Reshaping an antibody Fv against a Sphingomonadales globin

The surface we are looking at belongs to a globin from Sphingomonadales. Our binder, an antibody Fv, covers a patch of helices with exposed leucines and a tyrosine, together with an acidic loop beside them. Every structure and every change in binding we discuss comes from computation, and none has been measured at the bench.

Here is the target: MKTTENALAAILEESLYAVSANDEDITPRFFERFFALHPGQRANFFHPNITCGAMVNEILQSLLGLATQESWVPTSIQSLVIAHRSYGDIPLALYDEALDLLVETLALAAGERWTTQYDAAWRTQCAELKIMIARAH

And here is the starting Fv: VH: EVQLVESGGGLVQPGGSLRLSCAASGFNLLIKELHWVRQAPGKGLEWVASIFGVLLKTSYADSVKGRFTISADTSKNTAYLQMNSLRAEDTAVYYCARVRKKSLDYWGQGTLVTVSS VL: DIQMTQSPSSLSASVGDRVTITCRASQSISDDLAWYQQKPGKAPKLLIYSASSLESGVPSRFSGSRSGTDFTLTISSLQPEDFATYYCQQFYSFVATFGQGTKVEIK

Predicted starting complex, target first:
């Protein structure tokens, strides 16, 4: 009865409950690793606790919105890419790396609760978002 | 240190509205479930509403459905309870609490809502 | 909705007594039950989660058990600071209902 996108959204939701069962906060873990890989990007985060939380939330909301085919997502991504041009032409590879790093961070936070089904679902959704970002870039 | 701080309570006439806030600190509300629980004077605990932050999934007790709206602004690490069409029986101390392991492991201090003419 | 019937509604006991409080669920809820303590003018405090798991920092005189749909909170040796109202809550359904509470009075 459900479409492939509806089944994907359900798997993504289930995985987020698995992450939430631990006490681990994913935002600081994500940015610790992100800044270790890209130390020059620290300058773009004047208020890191606020800006970092907003970025992680925006990425997660976009991925979930794509899975449920929300009409606002394409416009939101176009606005995101335009806004980030003020930081000096962020390369496309940096967006891809951030998305891959987010999925890795969710997997580490969930630990043994993370399944291959969860991983495949997130990678599928990230691939769609990467294409959308590339088209807006 | 984990903390939850409720605010926005007060005196309101029947039919009025209030918005309660629950500010979280010491943890990120992004991937956490948060509940509102109320307690009328001299009475027991009553579950009111819940939200899972990033998913924006909500649930409500029948007694408040259609009148109350729970929401969250994860960028401000804060949850809200918008209470409309208030009635005398909504008079209570309102607590917010964090879910962990299918239990409410941290509670705020509560905020008093009084609905009276 | 899942109904939680808590008994007794109140009890009086002496320091050192063994106290038991029960909650009955209207249907199976697995081990998805928590116990809370509330002192006057204070927010509730978690004691037991998953029916029998003791929360960190809670004294070992508190314990929880399950038999079918019947759940029991036990205080093995009542202390003066245990004078409070106790609530159970089921977390099996999205509507996480409470029992009506048990007031424990000294004497």

We number residues sequentially along each chain, without an antibody numbering scheme. At the start, heavy-chain Phe52, Val54 and Leu55 cover the target around Leu16 and Tyr17, while heavy-chain Asn28, Leu30, Ile31 and Lys32 sit next door. Two salt bridges flank them, from heavy-chain Lys57 to target Glu13 and from heavy-chain Arg100 to target Asp23. Each trial modifies the running best and is compared with it.

Trial 1. We begin with heavy-chain R100E, and computed binding goes down. The arginine, in CDR-H3, rests against target Asp23 and pairs with its charge. The glutamate variant cannot be placed reliably, but repulsion between two acids is a reasonable guess. We keep the starting design.

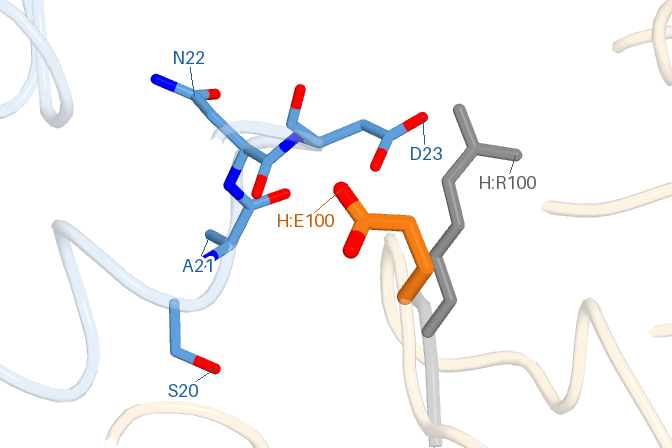
Heavy-chain R100E is shown near target Ser20, Ala21, Asn22 and Asp23, with the old side chain gray, the new one orange and the target residues blue. Here and below, any dashes link polar atoms that lie close in one sampled model; the discussion ignores those that don't recur across predictions.

Trial 2. With heavy-chain V54W + K57H, both in CDR-H2, the modelled interface deteriorates. Val54 touches target Leu16 and hydrogen-bonds through its backbone to target Gln61, while Lys57 pairs with target Glu13. We have no trustworthy geometry for the replacements. Tryptophan may be too bulky, or the mostly neutral histidine may be a poor partner for an acid.

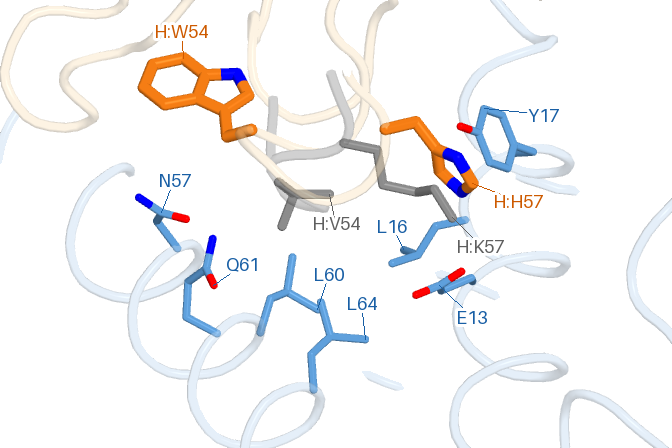
Heavy-chain V54W + K57H is laid onto the earlier design's pose, near target Glu13, Leu16 and Gln61.

Trial 3. Next is heavy-chain K32N + R100K, which sends computed binding down. Beforehand, Lys32 in CDR-H1 hydrogen-bonds to the backbone of target Asn22, and Arg100 holds target Asp23. Both swaps shorten side chains that reach the same loop, but the new pose is too uncertain to tell us which matters.

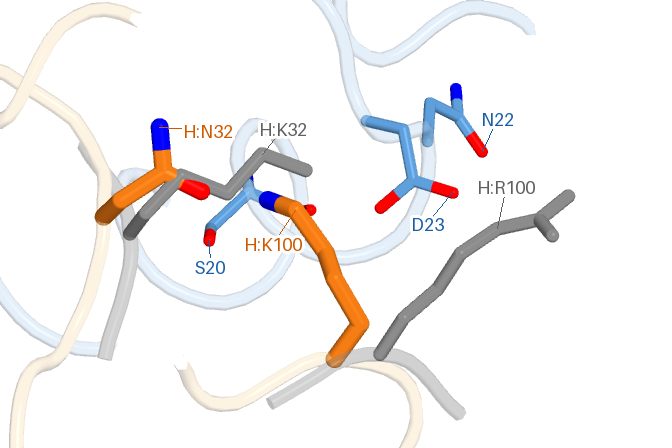
Heavy-chain K32N + R100K appears with target Ser20, Asn22 and Asp23.

Trial 4. We make heavy-chain N28E + I31M in CDR-H1, and the modelled interface improves. Asn28 offers just a hydrogen bond to target Thr27. Glu28 keeps that, lies against target Asp25 and Thr27, bonds to the backbone of target Ile26, and uses its own backbone to bond to Asp25. These gains may outweigh bringing two acids close together. Met31 stays on target Ile26 while trading Ser20 and Leu60 for Leu16 and Val19. Elsewhere, heavy-chain Arg98 gains a salt bridge to target Asp23, and heavy-chain Leu30 leaves target Leu60. We cannot divide the credit, and both swaps enter the running best.

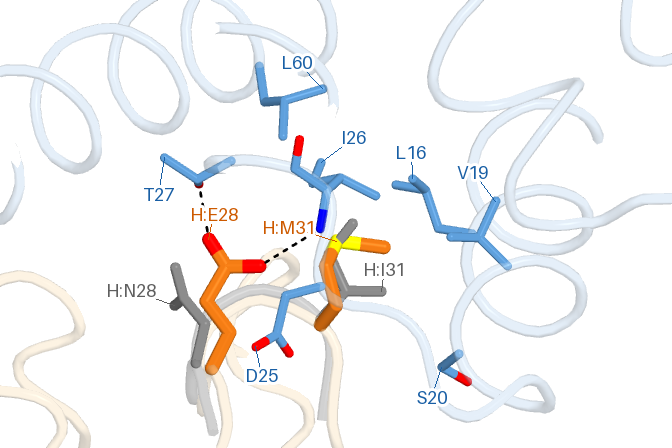
Heavy-chain N28E + I31M is drawn among target Leu16, Val19, Asp25, Ile26 and Thr27.

Trial 5. Heavy-chain K32G + R100K takes computed binding sharply down. In the running best, Lys32 hydrogen-bonds to the target backbone at Ser20 and Asn22, whereas glycine hardly reaches Ser20. Heavy-chain Glu28 also stops resting on target Thr27. Lys100 actually forms a salt bridge with target Asp23, which Arg100 by now only leans against, so suspicion falls on the glycine.

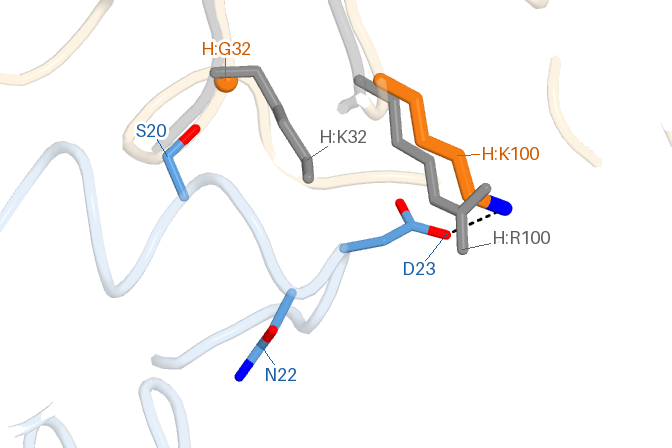
Target Ser20, Asn22 and Asp23 are shown beside heavy-chain K32G + R100K.

Trial 6. Under heavy-chain E28I + L55I, the modelled interface deteriorates badly. Isoleucine's side chain cannot hydrogen-bond, and at position 28 it merely grazes target Asp25 and Thr27. Ile55 retains target Glu13, Tyr17 and Leu64 but loses Leu16. Heavy-chain Lys32 exchanges its bonds to the target backbone for a salt bridge with Asp23, and heavy-chain Lys57 loses its bridge to target Glu13. The vanished polar contacts probably matter, though either swap could contribute.

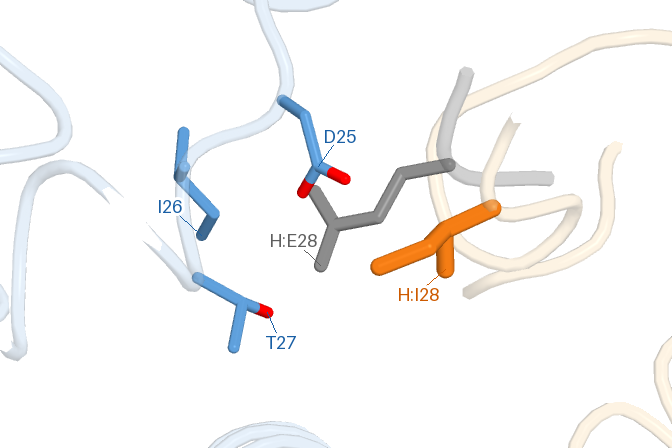
Heavy-chain E28I is seen with target Asp25, Ile26 and Thr27.

Trial 7. Now a single added hydroxyl, heavy-chain F52Y: computed binding goes down. Phe52 nestles against target Leu16, Tyr17 and Ser20. Tyrosine hydrogen-bonds to Ser20 and the Leu16 backbone, but gives up the nonpolar contact with Leu16. Heavy-chain Lys32 abandons the target backbone for a salt bridge with Asp25, and heavy-chain Glu28 loses its backbone bond to that aspartate. The new hydrogen bonds apparently do not pay for what they displace.

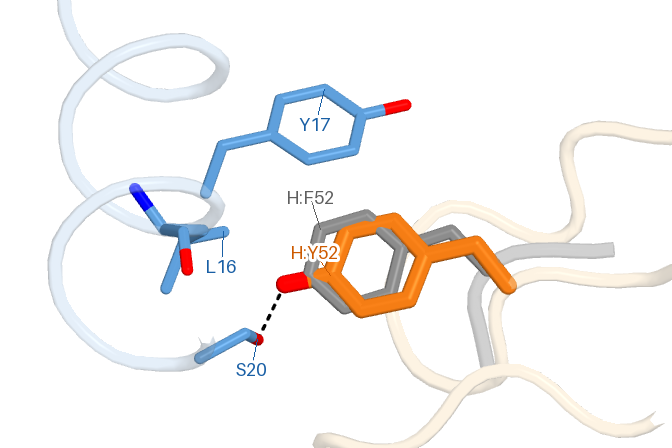
Heavy-chain F52Y is shown against target Leu16, Tyr17 and Ser20.

Trial 8. For heavy-chain F52V + L55R, computed binding goes far down. The original pair covers target Leu16 and Tyr17, with Phe52 also reaching target Ser20, and Leu55 target Glu13 and Leu64. No dependable pose emerges for the variant. Plausibly, valine leaves a gap and arginine brings charge onto a largely greasy surface.

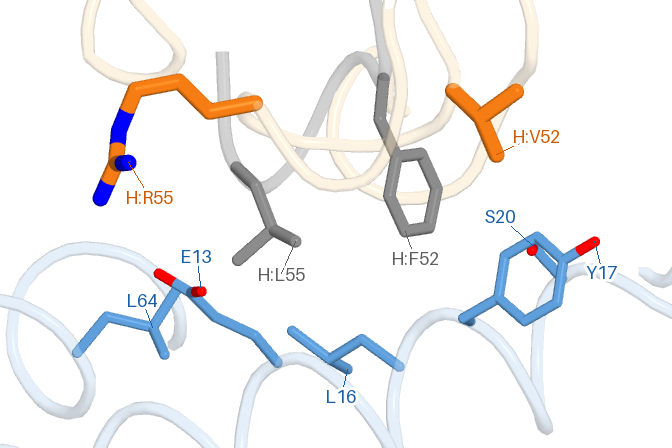
Heavy-chain F52V + L55R appears with target Glu13, Leu16, Tyr17, Ser20 and Leu64.

Trial 9. Heavy-chain L30N + R100K leaves computed binding about level. Leu30 sits against target Asn57, which the asparagine only brushes, while Lys100 again adds a salt bridge to target Asp23. Heavy-chain Thr74, in the framework, picks up contact with Asn57, and heavy-chain Val54 loses target Leu16. Gains and losses may cancel. Since lysine is tolerated here, position 32 looks the likelier problem in trials 3 and 5. The running best stays as it is.

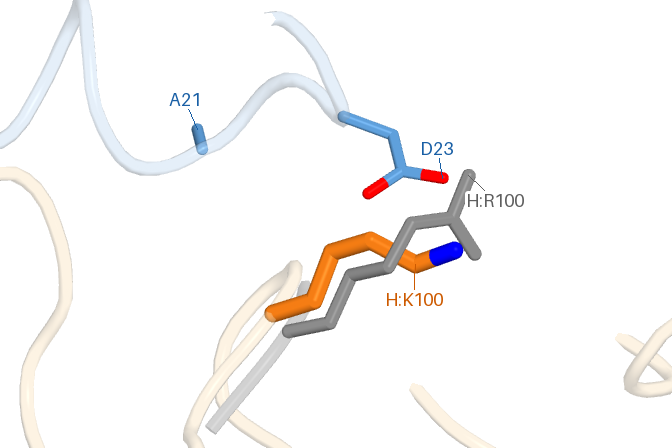
Heavy-chain R100K is drawn beside target Ala21 and Asp23.

Trial 10. When we try heavy-chain F52Y + L55M, the modelled interface deteriorates severely. Both residues being replaced lie on target Leu16 and Tyr17, and we cannot say with confidence where their successors go. The drop exceeds that for tyrosine alone, suggesting that flexible methionine adds a cost in this combination.

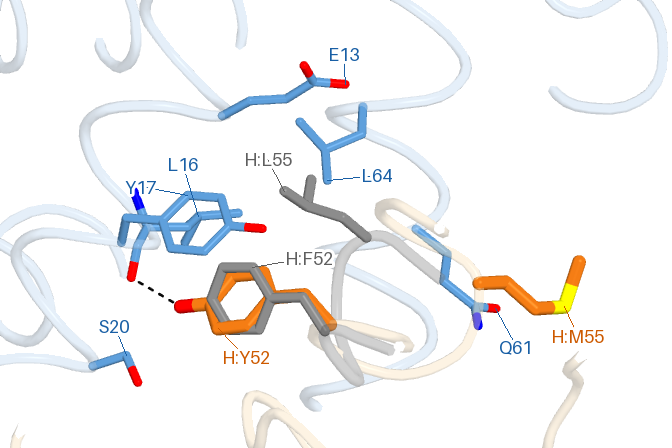
Heavy-chain F52Y + L55M is shown near target Glu13, Leu16, Tyr17, Ser20, Gln61 and Leu64.

Trial 11. At the same positions we try heavy-chain F52H + L55I, and down goes computed binding. Histidine keeps target Tyr17 and hydrogen-bonds to Ser20, but loses Leu16. Isoleucine lets go of target Leu64. The backbone of heavy-chain Met31 gains a bond to Ser20, while heavy-chain Lys32 loses its bond there and heavy-chain Arg98 loses its bridge to target Asp23. Again, a more polar ring seems a poor substitute for phenylalanine, though it is not tested alone.

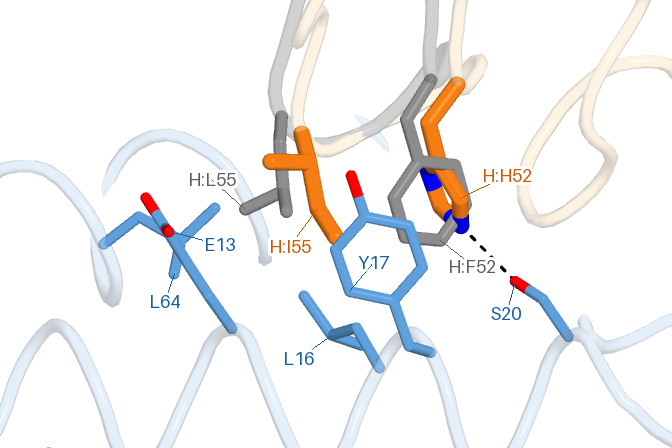
Target Glu13, Leu16, Tyr17, Ser20 and Leu64 accompany heavy-chain F52H + L55I.

Trial 12. With heavy-chain L56Q, in CDR-H2, computed binding goes up. Neither leucine nor glutamine makes lasting contact with the target, so the contacts do not explain this result. Gln56 joins the running best.

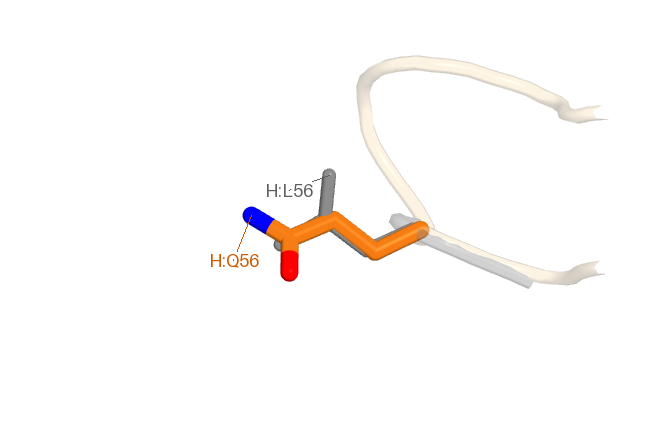
Heavy-chain L56Q is shown with no target residue close enough to draw.

Trial 13. We cross to light-chain F94A, in CDR-L3, and computed binding holds roughly steady. The phenylalanine touches target Tyr17, and alanine does not. Heavy-chain Glu33 loses its contact with that tyrosine too. These contacts appear dispensable, but the swap is not carried forward.

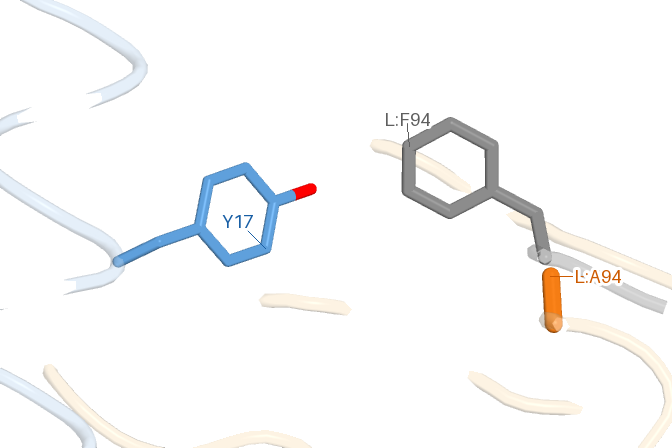
Light-chain F94A is drawn with target Tyr17.

Trial 14. After heavy-chain M31F + K101L, the modelled interface improves. Met31 contacts target Leu16, Val19 and Ile26, whereas the phenylalanine spans Ile26 and Leu60. In CDR-H3, Lys101 scarcely meets target Ala21, but leucine settles against it, a natural match for a methyl group. Heavy-chain Arg100 gains a hydrogen bond to the Ala21 backbone, and heavy-chain Glu28 now rests on Ile26, although heavy-chain Glu33 leaves target Tyr17. Better nonpolar fit at either site could be responsible, and both swaps go into the running best.

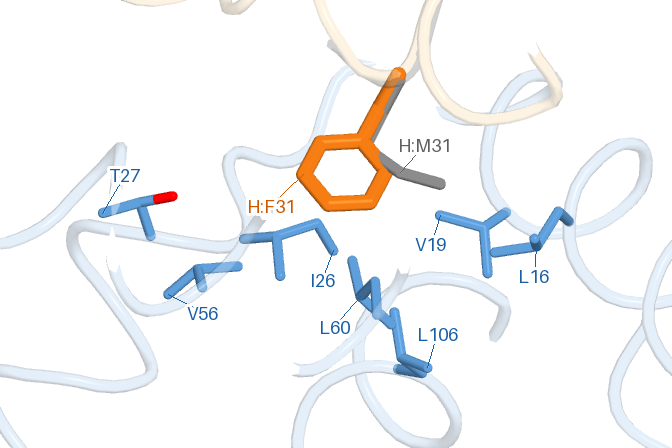
Heavy-chain M31F is shown among target Leu16, Val19, Ile26, Val56 and Leu60.

Trial 15. Light-chain S53T, in CDR-L2, makes little difference to computed binding. Neither serine nor threonine engages the target in any sustained way, so that is unsurprising. We keep serine.

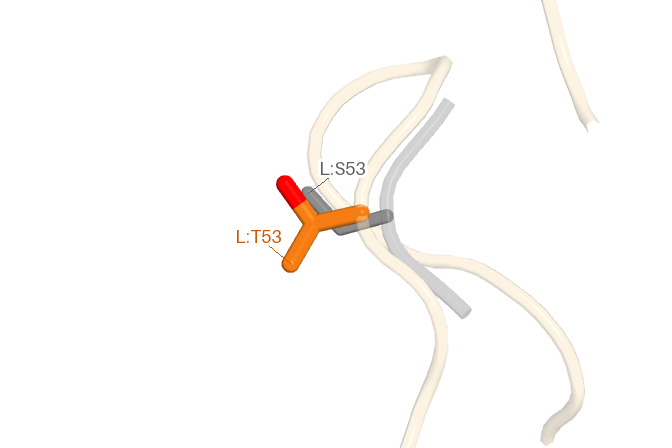
Light-chain S53T appears without target residues, as none is near enough to draw.

Trial 16. We try heavy-chain E28A + L30W, and computed binding goes steeply down. Glu28 hydrogen-bonds to target Thr27 and to the backbone of Ile26 and Thr27, while alanine just skims target Asp25. Trp30 extends the leucine's contact with target Asn57 to Val56 and Leu60. Meanwhile, heavy-chain Phe31 shifts from Leu60 to target Leu16 and Val19, heavy-chain Leu55 loses Leu16, and heavy-chain Lys32 gains a bridge to target Asp23. As in trial 6, removing Glu28 accompanies a large loss, although crowding by tryptophan may contribute. Neither swap is kept.

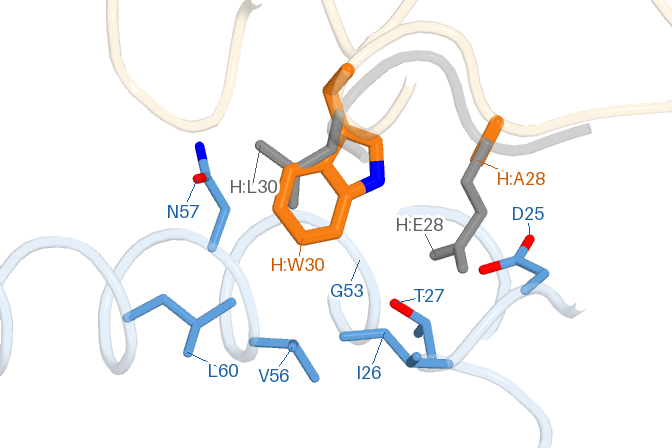
Heavy-chain E28A + L30W is drawn with target Asp25, Ile26, Thr27, Val56, Asn57 and Leu60.

The overall best is therefore the design from trial 14, carrying heavy-chain N28E + I31F + L56Q + K101L relative to the start. Its computed binding is far above that of the starting Fv, and its interface is predicted with confidence.

Here is its sequence: VH: EVQLVESGGGLVQPGGSLRLSCAASGFELLFKELHWVRQAPGKGLEWVASIFGVLQKTSYADSVKGRFTISADTSKNTAYLQMNSLRAEDTAVYYCARVRLKSLDYWGQGTLVTVSS VL: DIQMTQSPSSLSASVGDRVTITCRASQSISDDLAWYQQKPGKAPKLLIYSASSLESGVPSRFSGSRSGTDFTLTISSLQPEDFATYYCQQFYSFVATFGQGTKVEIK

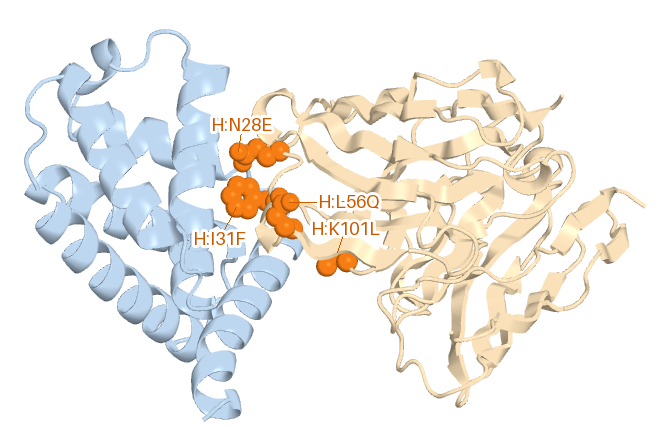
The whole final complex shows the target in pale blue and the binder in pale orange, with side chains that differ from the start as orange spheres.

So what does this globin want? On its helices, the predictions favor nonpolar heavy-chain residues: Phe52, Val54 and Leu55 around target Leu16 and Tyr17, Phe31 across target Ile26 and Leu60, and Leu101 on target Ala21. Along the loop and its borders, they favor long polar side chains that reach the target's backbone, with heavy-chain Glu28 at target Ile26 and Thr27, and heavy-chain Lys32 at target Ser20 and Asn22. Positive charges flank the site, heavy-chain Lys57 meeting target Glu13 and heavy-chain Arg98 meeting target Asp23. Glutamine is preferred to leucine at heavy-chain 56 for reasons we cannot see, and the light-chain positions tested matter little.

The predictions argue against an acid at heavy-chain 100, against shortening heavy-chain Glu28 or Lys32, and against smaller or more polar replacements for heavy-chain Phe52. Much of this rests on paired swaps, so treat individual assignments with caution, and whenever a swap offers a new contact, check what its neighbors give up.